# A nanobody against PTS sugar transporter subunit IIA

The surface covered by this nanobody joins a helical stretch of the target to neighbouring loops, with aliphatic side chains lying among polar and charged ones. The target is PTS sugar transporter subunit IIA from a Phycisphaerae bacterium. Every structure and outcome described here comes from computer prediction, and none is a laboratory measurement.

Target sequence: MTELTEYLTPERVVVLKSVTKADALGELVDVLVATDGGVSAEELIKEVWKREDLMSTGIGNGLAIPHVRMSGIRLAAMVVGVSRAGIDDYESLDKKPVHIIVLIAAPEGAHETYIRMLAKVADVLKEDTLRQAAIEADEPATIHRILTEGKA

Starting nanobody: QVQLQESGGGLVQAGGSLRLSCTVSGRTSSDFYLGWFRQAAGKGREFVAAMSWSDGGAYHTDSVKGRFTISKDSAKNTMYLQMNSLKPEDTAVYYCAHSELMPVLLEGANISNWGQGTQVTVSS

Predicted complex (target, then binder):
């Protein structure tokens, strides 16, 4: 089991239907809002874009980690979206398509928790075999198992 | 553009302490992240600790938690790594790294701004 088990529930993993950055981020925000009734979708997407407009969170190796801290969030949340085809307009440091998007939303002031969540995501997804297995999986349950069990 | 200069490495006996420094210069945003990495002989670079410059949020990898402390002095534009209770396994070249994105430091693969490294050798 990876430490992502603590943060990632099965209902917060999706296979993305979107082919653009904007639609993919909207899809992930909708998942978070559907599973956390205290969060405004309009507020969350606004804050995500405010952060993305400073600098894209495409960090390379097919991974992007859009992340926000905002006052409307009571409990830190993680949503994972996977695109086998890749999202070409998600600017990434290595100029390659983004295949895995991990949205992290945390309460304002939760600095240590927030950085810990980022660190756990990065630790799991730095493994090439896990990333490729997650990208090639066809179903959210399979992706969740790969990420939480740490096995292709 | 951003320049990083490490200092403070050396030879120390097991159980001893060292403090590494990393001075940041050049143009940077008002909000950025600094990290420490290390590379033992024959291994890849390994994340040690990172911090947010603006809010002081810090993270240490489990193998150094409780022994190493990342900190800063904003007036000197310097980040530190206080290393206590050193073990032979801590022997490595230690690197300072900079990024505009914390996830880049934590993932480690696409960091473009590195210092030149400083050798830490812990004798048994």

Residues are numbered sequentially along each chain, without an antibody numbering scheme. At the start, the binder's CDR3 loop lies across target residues Met55, Ile59 and Leu93 and reaches helical Ile115, Leu118 and Ala119. In CDR2, Asp55 forms a salt bridge with target Arg69, and Tyr59 rests against the helix. Each trial modifies the working design, meaning the best design so far.

## Pro103Ala

Binder Pro103, in CDR3, sits against target Ile59, Ile65, His67 and Leu118. If we introduce Pro103Ala, the prediction is tighter binding. Alanine keeps only Ile59 and Leu118, so added contact cannot explain the gain. A smaller residue, free of proline's backbone constraint, may let the loop settle more comfortably. The substitution enters the working design.

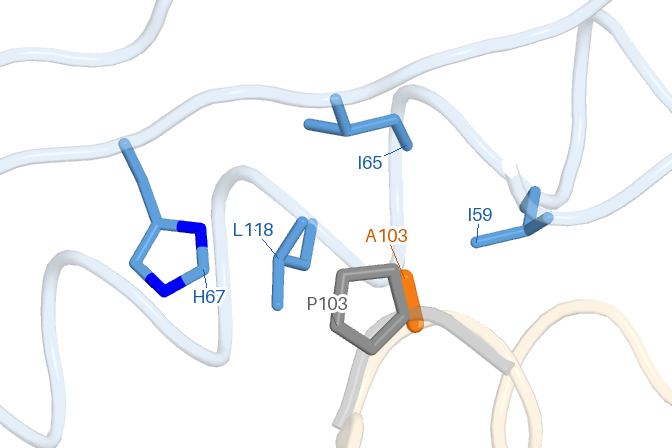
Pro103Ala with the old side chain in gray, the new in orange, and target Ile59, Ile65, His67 and Leu118 in blue. In every panel, a dashed line is a polar contact in that particular model; the text counts only contacts that most of the models share.

## Leu101Val

Binder Leu101 touches Met55 and Thr57 of the target. The binder with Leu101Val is predicted to fall far short of the working design. Valine retains only Met55, while binder Ala103 trades target Leu118 for Ile65. The shorter, β-branched side chain probably lacks the reach to seat this part of CDR3.

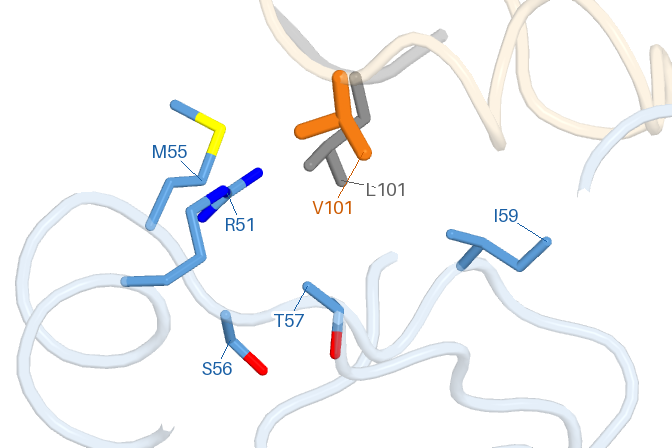
Leu101Val beside target Met55, Thr57 and Ile59.

## Ser52Lys, Gly57Arg and Leu106Ile

Binder Ser52 has no lasting target contact, Gly57 grazes target Ile115, and Leu106 lies against target Leu118 and Ala119. Carrying Ser52Lys, Gly57Arg and Leu106Ile together, the binder is modelled as binding much more weakly. It can no longer be placed reliably on the target. The new positive charges or the altered branching at 106 could be responsible, but their effects cannot be separated.

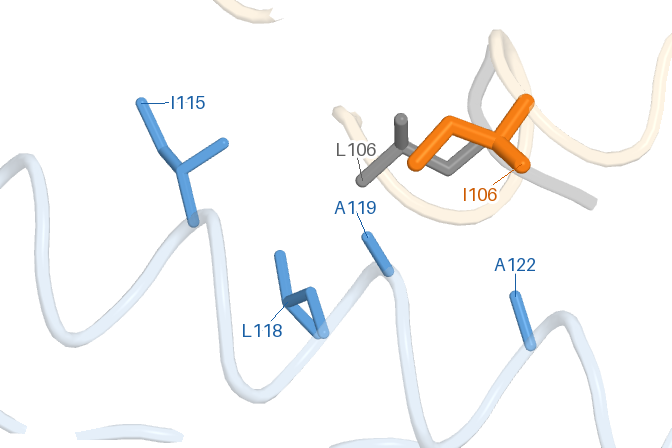
Leu106Ile, laid onto the earlier design's pose, near target Ile115, Leu118, Ala119 and Ala122.

## Asn110Trp

Binder Asn110 hydrogen-bonds to the backbone of target Ile59. After Asn110Trp, predicted affinity is far lower, and no dependable binding arrangement emerges. A bulky indole is presumably a poor stand-in for a compact amide that pairs with a loop backbone.

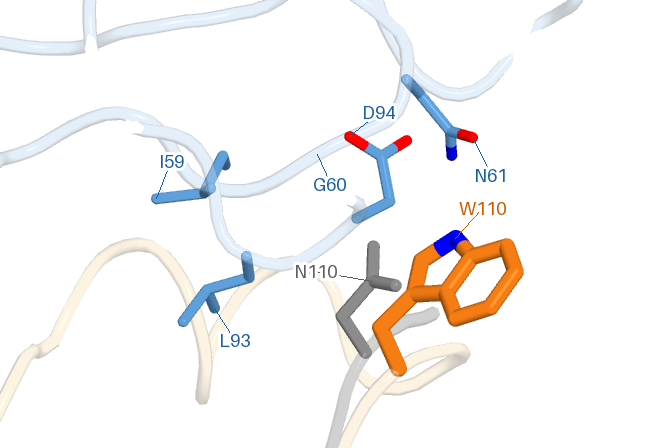
Asn110Trp, laid onto the earlier design's pose, near target Ile59, Asn61 and Leu93.

## Asn110Asp

The same bond between binder Asn110 and the target's Ile59 backbone now meets a subtler change. If we introduce Asn110Asp, we see much looser predicted binding, again with an uncertain placement. Aspartate has nearly the same shape, but it is charged and its side chain cannot donate a hydrogen bond. Together with tryptophan, this suggests that the site needs both the size and the chemistry of the amide.

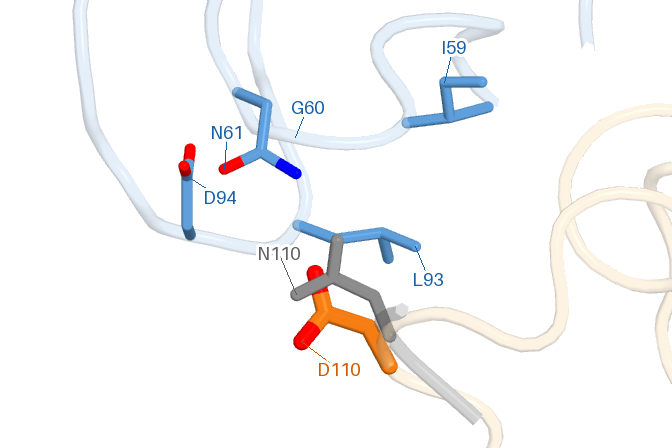
Asn110Asp with target Ile59, Gly60, Asn61 and Asp94.

## Leu106Val

Binder Leu106 covers Leu118 and Ala119 on the target helix. The binder with Leu106Val is expected to bind less well than the working design. Valine still touches both residues, although binder Glu100 loses target Met55 and Ala103 gains target Ile65. A smaller side chain may cover the helix less fully and let the loop shift.

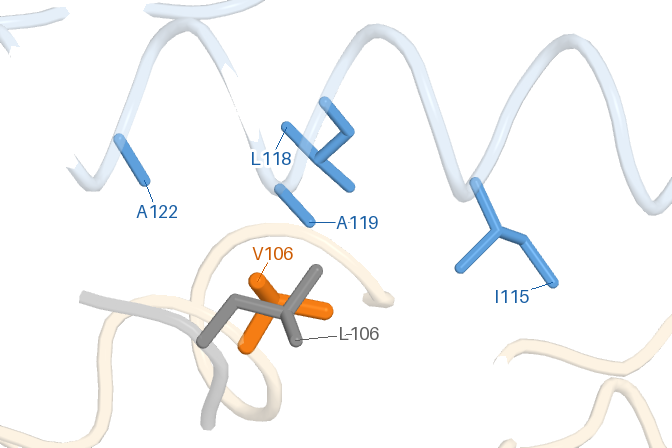
Leu106Val against target Leu118 and Ala119.

## Ser52Gly

Binder Ser52, in CDR2, makes no persistent contact with the target. Carrying Ser52Gly, the binder roughly matches the working design in predicted binding. Glycine makes no regular contact either, so the hydroxyl appears dispensable. The working design keeps serine.

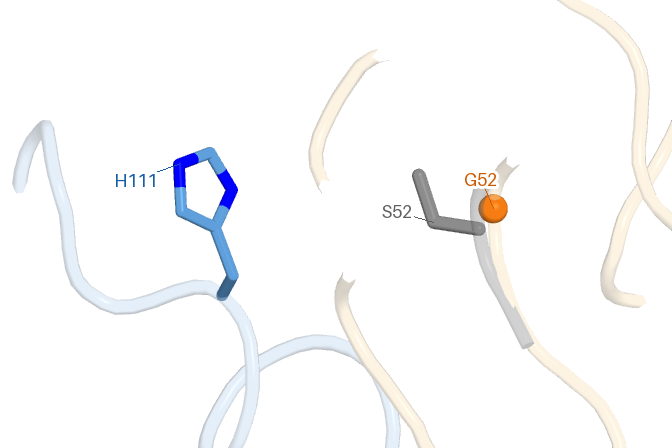
Ser52Gly near target His111.

## Tyr59Trp

Binder Tyr59 rests on target Ile115 and Ala119. After Tyr59Trp, computed affinity is about the same. Tryptophan keeps those partners and extends to target Arg116 and Lys120, so a wider footprint need not bring a benefit. Either aromatic ring seems adequate, and tyrosine stays.

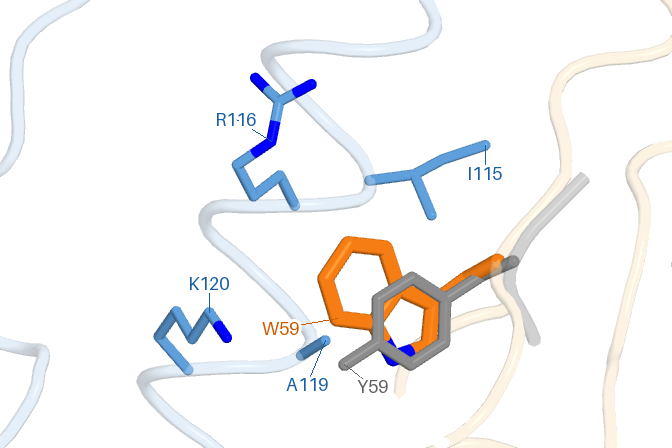
Tyr59Trp with target Ile115, Arg116, Ala119 and Lys120.

## Val104Leu

Binder Val104 nestles against Ile59 and Leu93 in the target's loops. If we introduce Val104Leu, predicted binding becomes far looser, and the nanobody's position is left in doubt. Both residues are hydrophobic, so shape is the likely cause: leucine may be too long for the space that valine occupies.

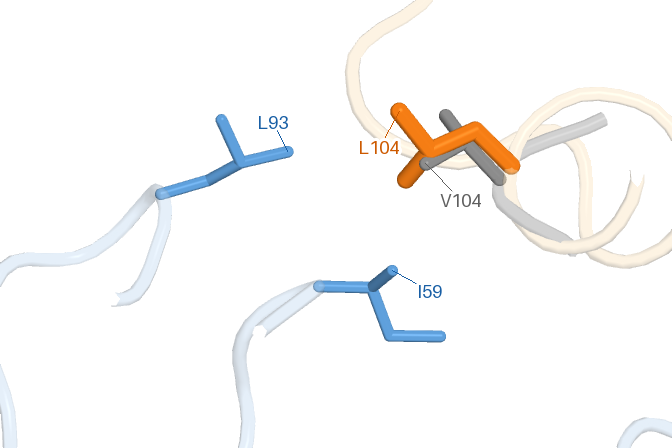
Val104Leu beside target Ile59 and Leu93.

## Ser52Val

Binder Ser52 still stands clear of regular target contact. The binder with Ser52Val is predicted to underperform the working design. Valine only brushes target Ile115, which does not explain the loss. Since glycine is tolerated, the branched side chain may crowd the binder's own loops.

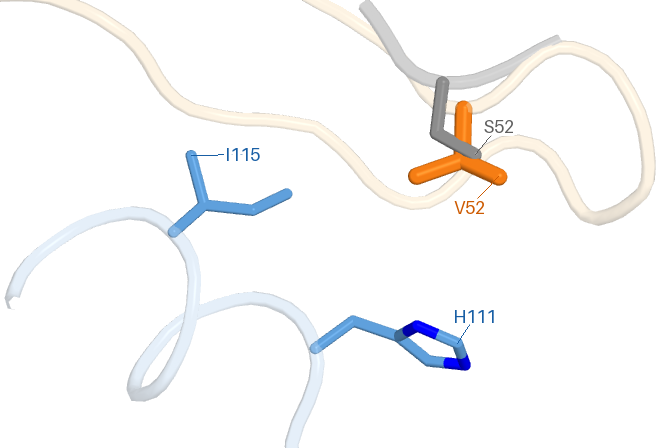
Ser52Val near target His111 and Ile115.

## Leu101Asn

Binder Leu101 lies along target Met55 and Thr57. Carrying Leu101Asn, the binder is modelled as weaker than the working design. Asparagine makes only glancing contact with target Arg51, Met55, Ser56, Thr57 and Ile59, and binder Tyr59 and Ala103 lose target Ile115 and Leu118, respectively. Asparagine branches like leucine but is polar, whereas valine is nonpolar but short. The position appears to want both reach and a nonpolar surface.

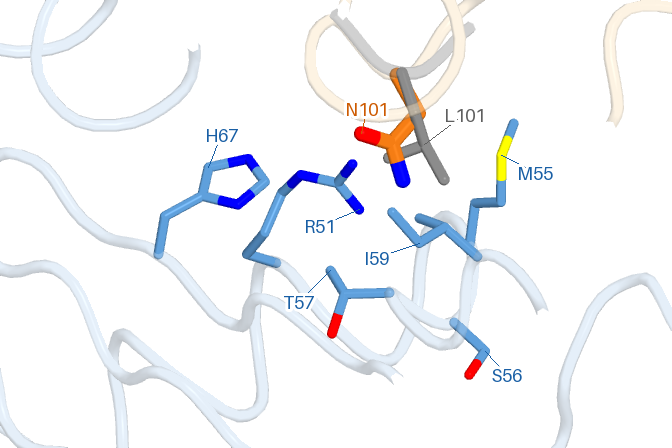
Leu101Asn among target Arg51, Met55, Ser56, Thr57 and Ile59.

## Gly57Leu, Leu106Phe and Ala109Thr

Binder Gly57 skims target Ile115, Leu106 meets target Leu118 and Ala119, and Ala109 lightly touches target Asn61. After Gly57Leu, Leu106Phe and Ala109Thr together, predicted affinity is higher.

Leu57 now leans on target His111, Phe106 adds target Ile115 to its partners, and Thr109 hydrogen-bonds to target Asn61. Binder Tyr59 also forms a hydrogen bond to target Lys120. Broader nonpolar coverage and the polar links could each help, and this trial cannot divide the credit. All three substitutions are carried forward.

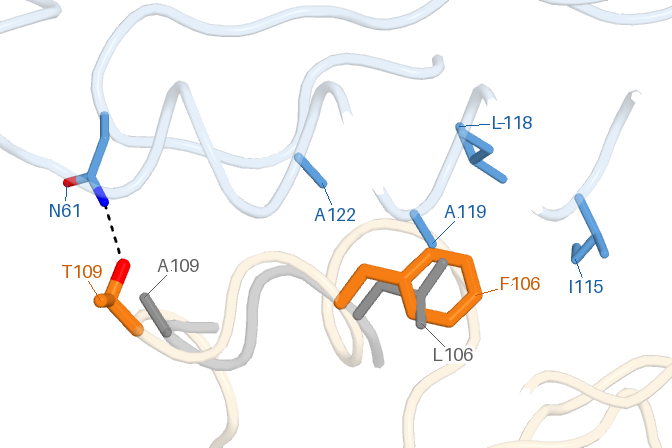
Leu106Phe and Ala109Thr with target Asn61, Ile115, Leu118 and Ala119.

## Ala103Phe, Phe106Tyr and Thr109Trp

Binder Ala103 touches target Ile59 and Leu118, Phe106 spans target Ile115, Leu118 and Ala119, and Thr109 bonds to target Asn61. If we introduce Ala103Phe, Phe106Tyr and Thr109Trp, the prediction is much looser binding, with no trustworthy arrangement of the complex. Each substitution enlarges CDR3, so crowding is plausible, though this trial singles out none of them.

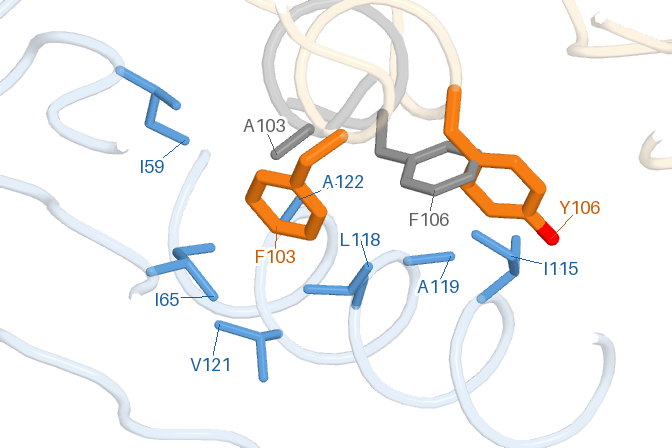
Ala103Phe and Phe106Tyr with target Ile59, Ile65, Ile115, Leu118 and Ala119.

## Phe106Thr

The ring of binder Phe106 lies across target Ile115, Leu118 and Ala119. The binder with Phe106Thr is expected to bind far more weakly than the working design. Threonine reaches only Ala119, and binder Ala103 loses target Leu118. New contacts elsewhere, including a hydrogen bond from binder Asp55 to target His111, do not compensate. As with valine, the inference is that this helical patch calls for a large hydrophobic partner.

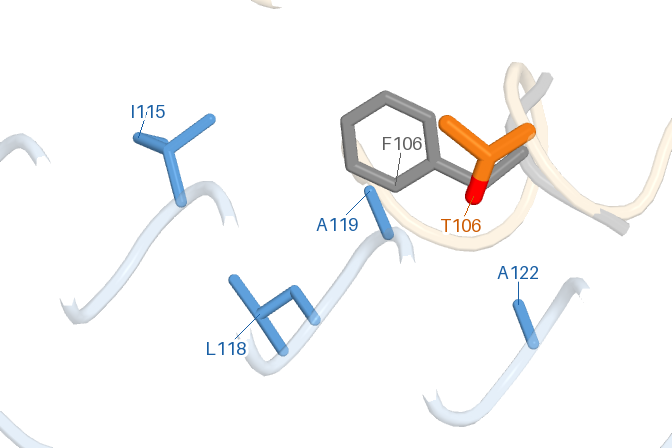
Phe106Thr facing target Ile115, Leu118 and Ala119.

## Ala103Phe

The methyl group of binder Ala103 meets target Ile59 and Leu118. Carrying Ala103Phe alone, the binder falls well below the working design in predicted binding, a large loss. The ring adds target Ile65, Val121 and Ala122, while binder Glu107 loses target Lys126. It may wedge the loop out of position, in keeping with alanine's advantage over proline. This substitution could by itself account for the preceding triple's loss, leaving Tyr106 and Trp109 unjudged.

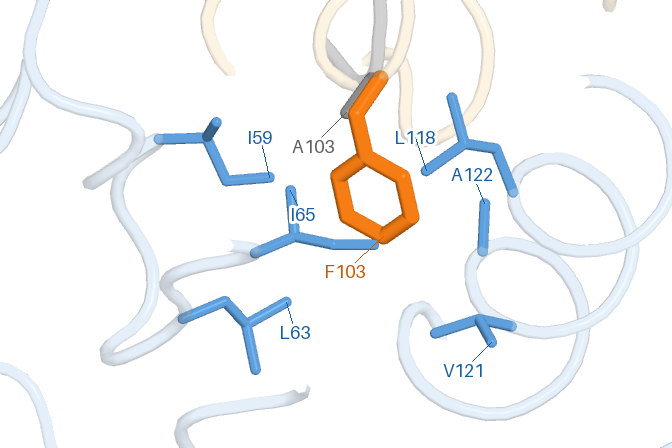
Ala103Phe among target Ile59, Ile65, Leu118, Val121 and Ala122.

## Leu57Gly

Binder Leu57 leans against target His111. After Leu57Gly, which restores the original residue, computed affinity is essentially unchanged. Glycine merely grazes target Ile115, so leucine's contact seems to be worth little. The earlier gain therefore probably comes from Phe106, Thr109 or both. Leucine remains in the working design.

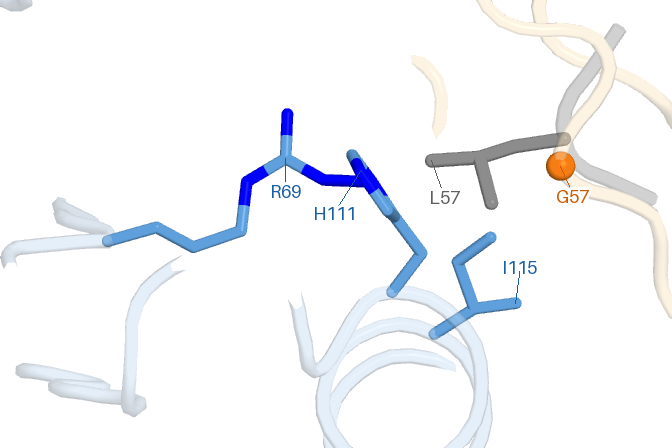
Leu57Gly near target Arg69, His111 and Ile115.

## Tyr59Leu

Binder Tyr59 now covers target Ile115, Arg116 and Ala119 and hydrogen-bonds to target Lys120. If we introduce Tyr59Leu, we see far looser predicted binding. Leucine makes only faint contact with the helix and cannot form the hydrogen bond. Because tryptophan serves about as well as tyrosine without that bond, the broad aromatic face probably matters more than the hydroxyl.

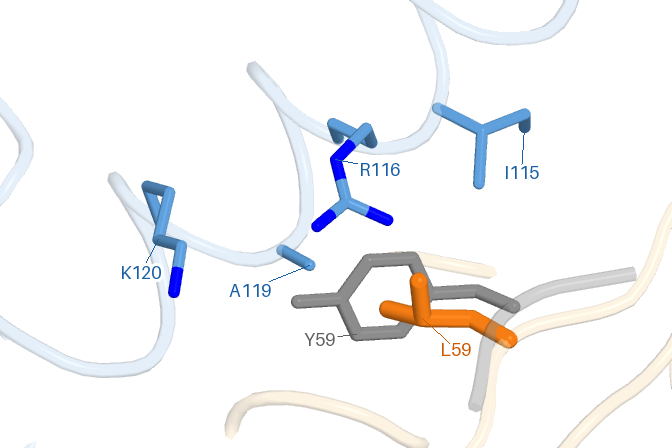
Tyr59Leu with target Ile115, Arg116, Ala119 and Lys120.

## Glu107Met

Binder Glu107 touches target Ile59 and Lys126 and hydrogen-bonds to target Asn61. The binder with Glu107Met is predicted to outbind the working design. Methionine lies against target Leu63, Ala122, Leu125 and Lys126, a largely nonpolar patch that likely suits its flexible, uncharged chain better than a carboxylate.

Other hydrogen bonds appear, linking binder Asn110 to target Asn61, the Phe106 backbone to target Lys126, and Asp55 to target His111. Binder Tyr59 loses target Arg116, and binder Asp62 no longer lies near the like-charged target Glu3. The substitution is kept.

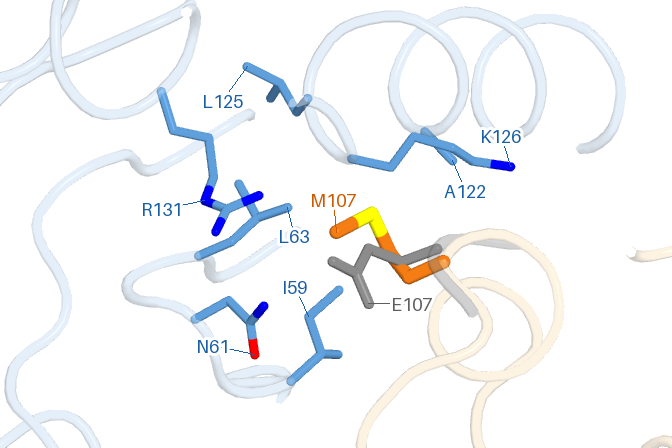
Glu107Met with target Asn61, Leu63, Ala122, Leu125 and Lys126.

## The resulting design

The best design overall carries Gly57Leu, Pro103Ala, Leu106Phe, Glu107Met and Ala109Thr. It is predicted to bind far better than the starting nanobody, with a confidently modelled interface.

Final sequence: QVQLQESGGGLVQAGGSLRLSCTVSGRTSSDFYLGWFRQAAGKGREFVAAMSWSDGLAYHTDSVKGRFTISKDSAKNTMYLQMNSLKPEDTAVYYCAHSELMAVLFMGTNISNWGQGTQVTVSS

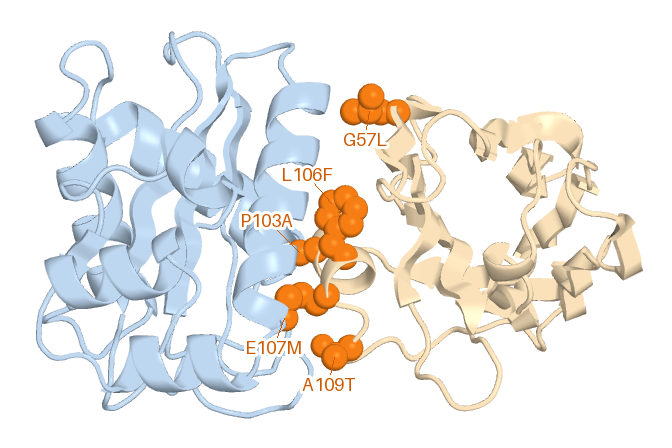
The whole final complex, with the target in pale blue, the binder in pale orange, and side chains that differ from the start as orange spheres.

## What this target wants from a binder

On the target's helical face, the predictions favor broad hydrophobic side chains: an aromatic ring at binder position 59 over Ile115 and Ala119, and a large nonpolar residue such as phenylalanine at 106 over Ile115, Leu118 and Ala119. Methionine at 107 extends the coverage to target Leu63, Ala122 and Leu125. Binder Met102 also contacts the helix, but is never varied.

Toward the target's loops, they favor an exact fit: leucine at binder position 101 against Met55, a small alanine at 103 between Ile59 and Leu118, and valine at 104 against Ile59. Asparagine at 110 supplies a neutral amide for the target's Ile59 backbone and Asn61. Binder position 57 accepts glycine or leucine, position 52 is best kept small, and the separate value of Thr109 is unresolved.

The predictions disfavor added bulk at binder positions 103 and 104, shorter or polar replacements for leucine at 101, small residues at 106, loss of the ring at 59, and either aspartate or tryptophan at 110. Across this surface, a side chain that fits its site counts for more than one that simply touches more of the target.